Interviewer: One leucine stands out on this target, set on a helix with the nanobody's framework and CDR3 gathered around it. The target is a pectinesterase inhibitor domain-containing protein from Maleae, possibly a single domain of it.

The target sequence is: MDEDPDLFSACQGTLDVGLTSAQSIVNYLSSIPREADPRAVVALNDCVEAFGTAAGRIRSSLKQMLLLSSPSSPSFRLEINNVLTWITGAIDDGDTCTEGFKEVVEGPLKTDISNRAEDYKKVTENALALVRTVAEKQAP

The starting nanobody is: QVQLQESGGGLVQPGGSLRLSCAASGTGASLDSAGWYRQAPGKERELVASILSSGTILYAESVEGRFTISRDNVKNTLYLQMNSLKPEDTAMYYCRDLRYRSWGQGTQVTVSS

The two are predicted to dock like this:
Amino acid sequence: MDEDPDLFSACQGTLDVGLTSAQSIVNYLSSIPREADPRAVVALNDCVEAFGTAAGRIRSSLKQMLLLSSPSSPSFRLEINNVLTWITGAIDDGDTCTEGFKEVVEGPLKTDISNRAEDYKKVTENALALVRTVAEKQAP
Amino acid sequence: QVQLQESGGGLVQPGGSLRLSCAASGTGASLDSAGWYRQAPGKERELVASILSSGTILYAESVEGRFTISRDNVKNTLYLQMNSLKPEDTAMYYCRDLRYRSWGQGTQVTVSS
């Protein structure tokens, strides 16, 4: 159903929330003085990189969803598959951050990052599911 | 029914600037989520810039740093400031309402070599 404005609006809106979430996490992590928790410096820097990469993948996904080829075009399947791949990678990026904090001692910083990463993951998984719905409605 | 009218195109020398405008009118007219697209002769239409209802802005890599999208919600007008124009920017430029996916009629931008 390539003429379902509610589905495409939901894809756009959910990806946008995911992008904003990833960018917010980058900004938050970048604002933390590294002297405040020297044991977490590597994990913090790795998370900044991971969520920065995730934001890039979601941005590319949004750009593609804003200009999809006709469903009858051979390019449509490639475009949708790219978006699915990019969103999956963005979810994996967030998981990489959470894994990097596994050995960091429990405390308010680790809890806050875990909560932010969880919120990000929920929204981004919803975006993946919506894009899969677009792909399935156009399947031969 | 939303109607979109682009303006501000024209002929300009390389390195020059143009400002495109897109006025929205009609029932439910809004540019809360809107974008600029372009189509060069013999090429497929491409996204140039968009601004979403949240305020998120997206640019094509080929124009990032040179073009600026903005909107005036009081006037229901979308703008595209185009600086450092190149011959490769020559195209018909279209405004689009991203919620209802309506297109404008287009305004021609020609950057002479």

How do they meet?

Designer: Every structure and outcome here is computed, and none has been tested experimentally. Numbering runs sequentially along each chain, without an antibody scheme. That leucine is the target's L66. The binder's L47 and L98 rest against it, while Y37 and R96 hydrogen bond to its backbone. In CDR2, L52 and L58 cover the target's L62, S54 and T56 hydrogen bond to the target's D16, and the backbone of Y59 bonds to the target's K63. In CDR3, R101 lies against the target's F8.

Interviewer: The first step pairs A34G in CDR1 with I57R in CDR2. What happens?

Designer: Predicted affinity is higher, and both edits enter the parent sequence, meaning the best design so far. Neither position keeps steady contact with the target before or after, so the contacts don't explain the gain, and neither edit can take the credit alone.

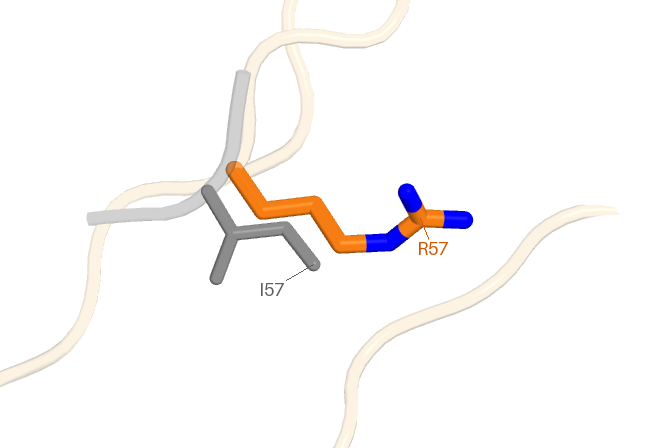
The binder's I57R, with no target residue near enough to draw; close-ups show the old side chain in gray, the new in orange and target residues in blue. In every panel, a dashed line is a polar contact in that particular model; a bond that most other predictions lack is treated as absent in the text.

Interviewer: What about L52I, in CDR2?

Designer: It ranks far worse. Leucine lies against the target's D16 and L62, whereas isoleucine keeps only D16. CDR3 picks up contacts with the target's P5 and L68, but they don't compensate. Isoleucine is equally greasy but branches closer to the backbone, so its shape probably keeps it from reaching L62.

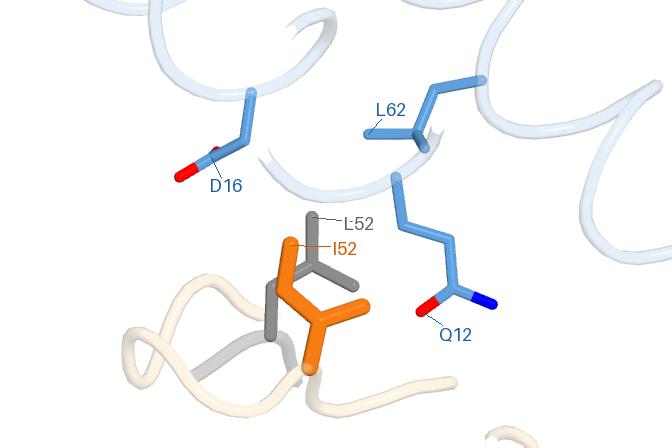
L52I beside the target's Q12, D16 and L62.

Interviewer: And S54Q together with Y59G, both in CDR2?

Designer: The ranking is about the same, so the parent sequence stays. Serine's hydrogen bond to the target's D16 disappears, and the longer glutamine only grazes G13, D16 and V17. Glycine at 59 keeps the bond to the target's K63, which comes from the backbone and needs no ring. The binder's Y100 also settles against the target's P5. The edits may each be harmless, or they may offset one another.

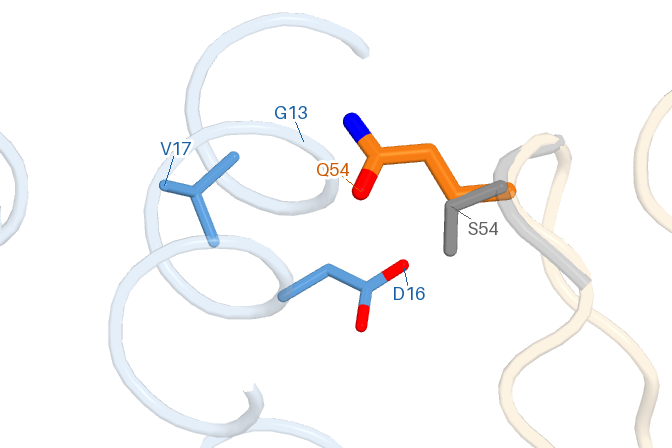
S54Q near the target's G13, D16 and V17.

Interviewer: How does CDR2 take L52F with Y59W?

Designer: Predicted affinity is lower. Phenylalanine still meets the target's D16 and L62, as leucine does, and tryptophan retains the backbone bond to K63. The contacts therefore don't account for the drop. Extra bulk could be responsible, but at either position.

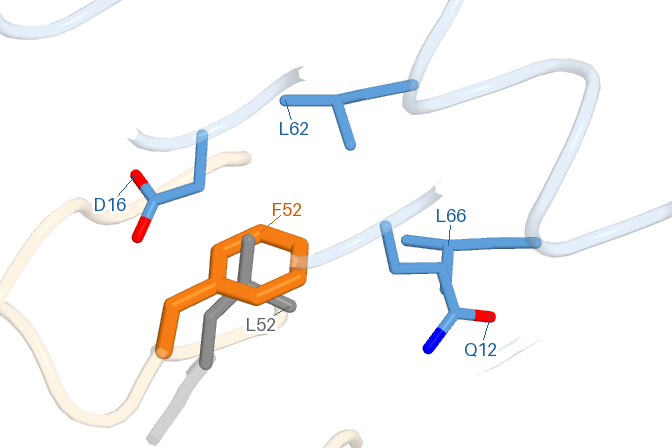
L52F with the target's Q12, D16, L62 and L66.

Interviewer: Suppose the edit is L58F, also in CDR2.

Designer: That ranks far worse. In the parent sequence, leucine sits against the target's R59 and L62. Phenylalanine keeps those and adds L66, with further contacts appearing to the target's E3, P5 and L67. However, the target's K63 loses both its contact with the binder's L47 and its hydrogen bond to the Y59 backbone. I infer that the ring fits poorly and disturbs its neighbours.

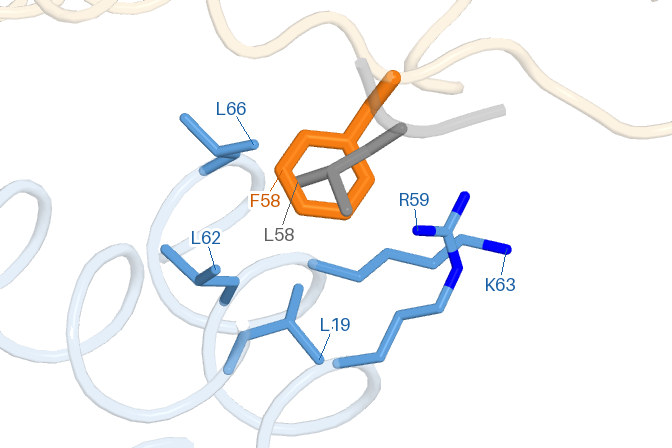
L58F among the target's L19, R59, L62, K63 and L66.

Interviewer: What does S50K do in that same loop?

Designer: Predicted affinity is much lower. The small serine just brushes the target's L66, and with lysine the complex has no reliable placement, so I can't describe new contacts. A long, charged side chain plausibly has no room beside that hydrophobic surface.

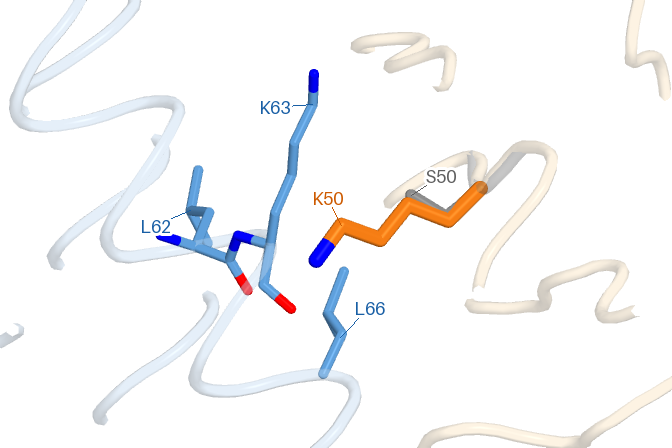
S50K, laid onto the earlier design's pose, beside the target's L62, K63 and L66.

Interviewer: Over in CDR3, how does R101P fare?

Designer: Far worse than the parent sequence in the ranking. Arginine lies against the target's F8, while proline gives that up and touches E3 instead. Arginine's long side chain suits an aromatic neighbour, and its charge suits the target's acidic N-terminus. Proline offers neither and restricts the backbone, any of which could matter.

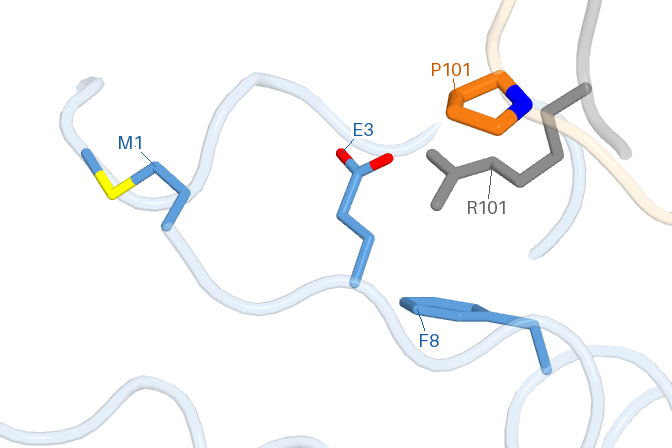
R101P near the target's M1, E3 and F8.

Interviewer: And L98N, in CDR3?

Designer: It ranks better and joins the parent sequence. Asparagine preserves leucine's contact with the target's L66, and its backbone now hydrogen bonds to the target's Q12. The binder's Y100 also comes to rest on the target's P5. Since the new bond uses the backbone, the likely benefit is in how the loop sits, with a polar side chain still able to cover L66.

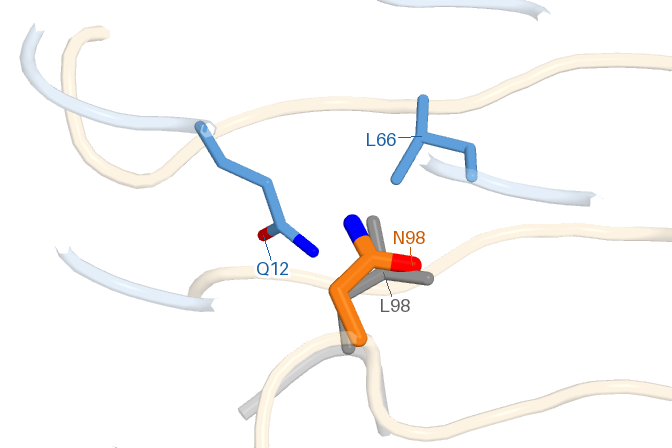
L98N with the target's Q12 and L66.

Interviewer: What comes of combining L58Y in CDR2 with R99I in CDR3?

Designer: A large fall in predicted affinity. Beforehand, L58 rests on the target's R59 and L62, and R99 only skims P5 and S9. Afterwards, the binder's position is too uncertain to read contacts from. The earlier phenylalanine makes me suspect the ring at 58, but this step can't separate the edits.

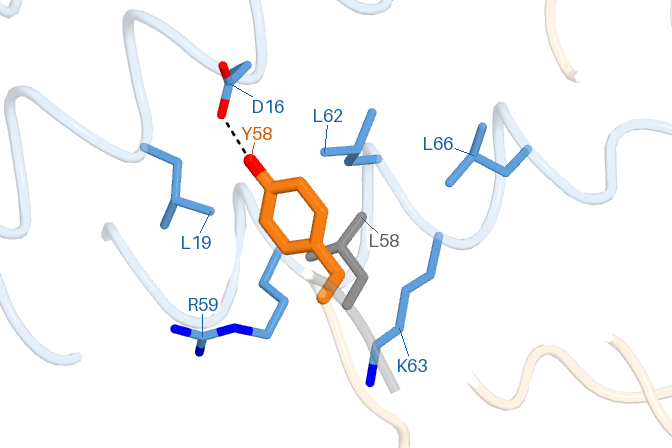
L58Y among the target's D16, L19, R59, L62, K63 and L66.

Interviewer: What if L58F is made now, with N98 in place?

Designer: Again it ranks far worse. Phenylalanine retains leucine's contacts with the target's R59 and L62 and also reaches K63, while the binder's L47 loses K63. That loss occurs in both backgrounds, which suggests the ring intrudes on the packing next door.

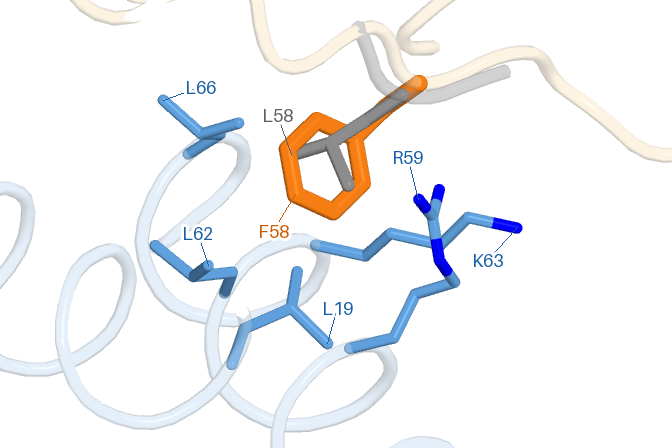
L58F beside the target's L19, R59, L62, K63 and L66.

Interviewer: How about Y100L, in CDR3?

Designer: Predicted affinity is essentially unchanged, and the parent sequence keeps tyrosine. Either side chain leans on the target's P5. A nonpolar surface seems sufficient here, with no evident need for the ring or its hydroxyl.

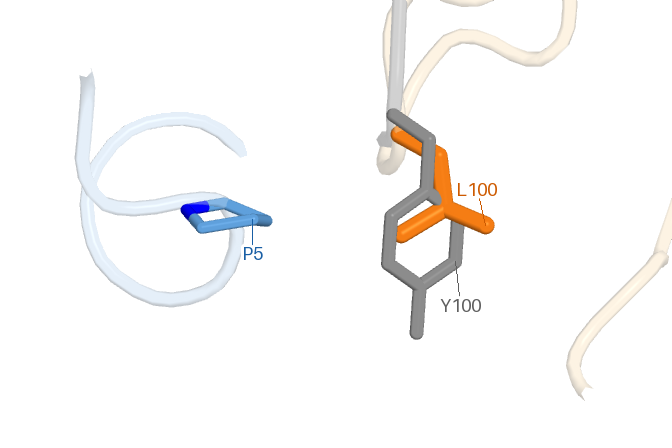
Y100L next to the target's P5.

Interviewer: And removing a side chain, with L58G?

Designer: The design ranks far worse. Leucine's contacts with the target's R59 and L62 vanish, and glycine makes no lasting replacement. The Y59 backbone also loses its bond to the target's K63, although the binder's L47 gains contact with L67 and T56 with D16. Taken with the aromatic variants, this suggests a space that needs filling and is about the size and shape of leucine.

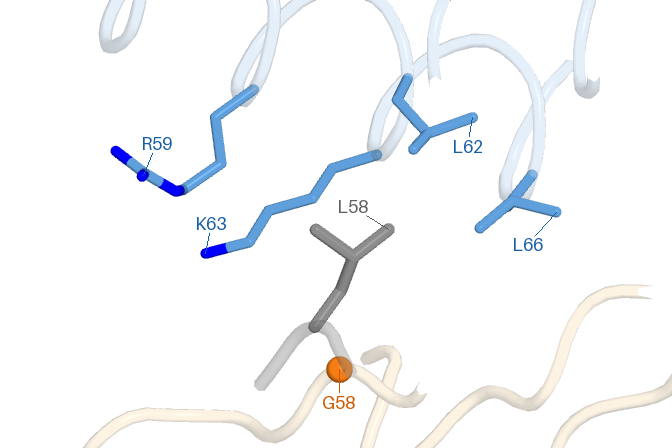
L58G facing the target's R59, L62, K63 and L66.

Interviewer: What is the result of S54N by itself?

Designer: Lower predicted affinity. Serine and asparagine both hydrogen bond to the target's D16, so the contacts leave the decline unexplained. Glutamine, alongside Y59G, loses that bond with little change in rank. Simply having the bond doesn't tell us how a residue will fare here.

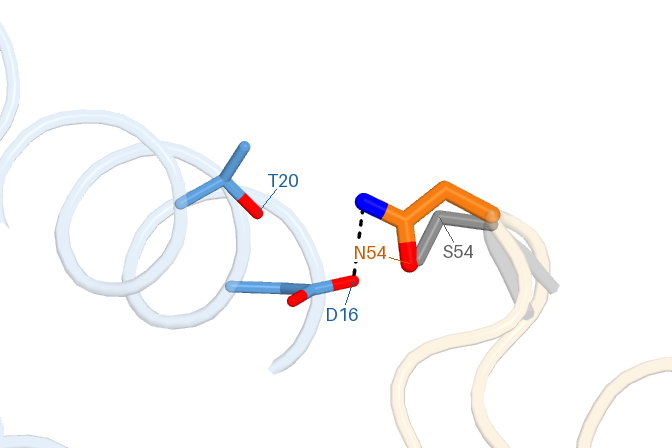
S54N near the target's D16 and T20.

Interviewer: Returning to CDR3, what does R99Y do?

Designer: Predicted affinity is higher, and the edit is carried forward. Arginine makes only glancing contact with the target's P5 and S9, whereas tyrosine lies against P5, D6 and S9 and hydrogen bonds to D6. The binder's Y100 lets go of P5, and framework W103 gains contact with the target's L67. Tyrosine probably suits this helix because its ring can cover the proline while its hydroxyl can serve the aspartate.

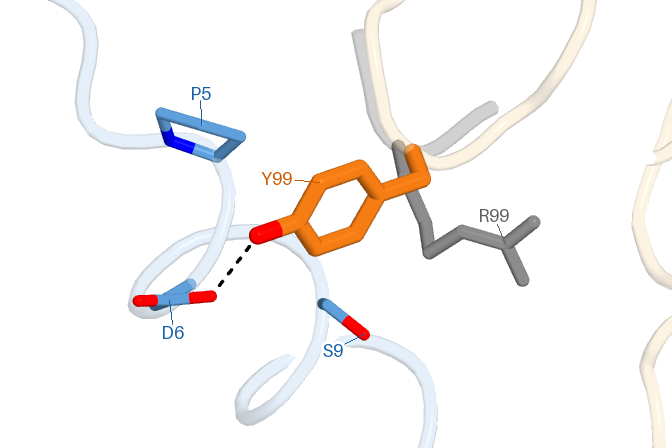
R99Y with the target's P5, D6 and S9.

Interviewer: And L52F in CDR2 together with R101D in CDR3?

Designer: The pair ranks far worse. In this parent sequence, R101 lies against the target's E3 and F8 and forms a salt bridge with E3. Aspartate loses these contacts and puts a negative charge near the target's D2. Phenylalanine at 52 keeps the target's D16 and L62 and adds L66, but the binder's L47 loses L66. Y99 also loses its contact with P5 and its bond to D6. Charge repulsion and crowding are both plausible, and I can't divide the blame.

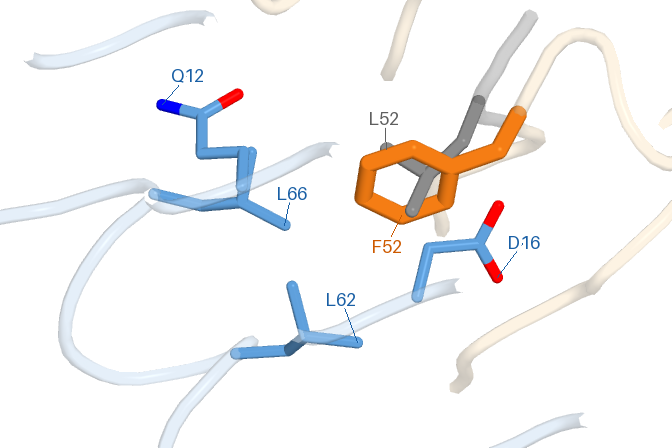
L52F beside the target's Q12, D16, L62 and L66.

Interviewer: Which design comes out best overall?

Designer: The one carrying A34G, I57R, L98N and R99Y. It ranks far better than the start, and its predicted interface is confident.

Its sequence is: QVQLQESGGGLVQPGGSLRLSCAASGTGASLDSGGWYRQAPGKERELVASILSSGTRLYAESVEGRFTISRDNVKNTLYLQMNSLKPEDTAMYYCRDNYYRSWGQGTQVTVSS

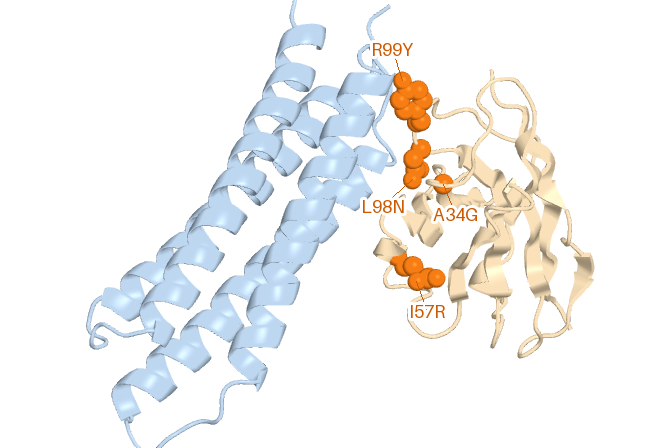
The whole final complex, with the target in pale blue, the binder in pale orange and the side chains that differ from the start as orange spheres.

Interviewer: So what does this target want from a binder?

Designer: The predictions favor close-fitting leucines at binder positions 52 and 58, over the target's L62. Around them, the best design keeps L47 on the target's K63 and L66, Y37 and R96 bonded to the L66 backbone, and Y37 and W103 against L67. Small hydroxyl side chains at 54 and 56 meet the target's D16, while 59 contributes through its backbone.

In CDR3, the predictions favor asparagine at 98 near the target's Q12 and L66, tyrosine at 99 across P5, D6 and S9, and arginine at 101 by E3 and F8. Position 100 accepts tyrosine or leucine. G34 and R57 are favored as a pair, for reasons the interface doesn't reveal.

They argue against a ring or glycine at 58, isoleucine at 52, lysine at 50, asparagine at 54 and proline at 101. Phenylalanine at 52 and a negative charge at 101 also look unpromising, though each appears only alongside another edit.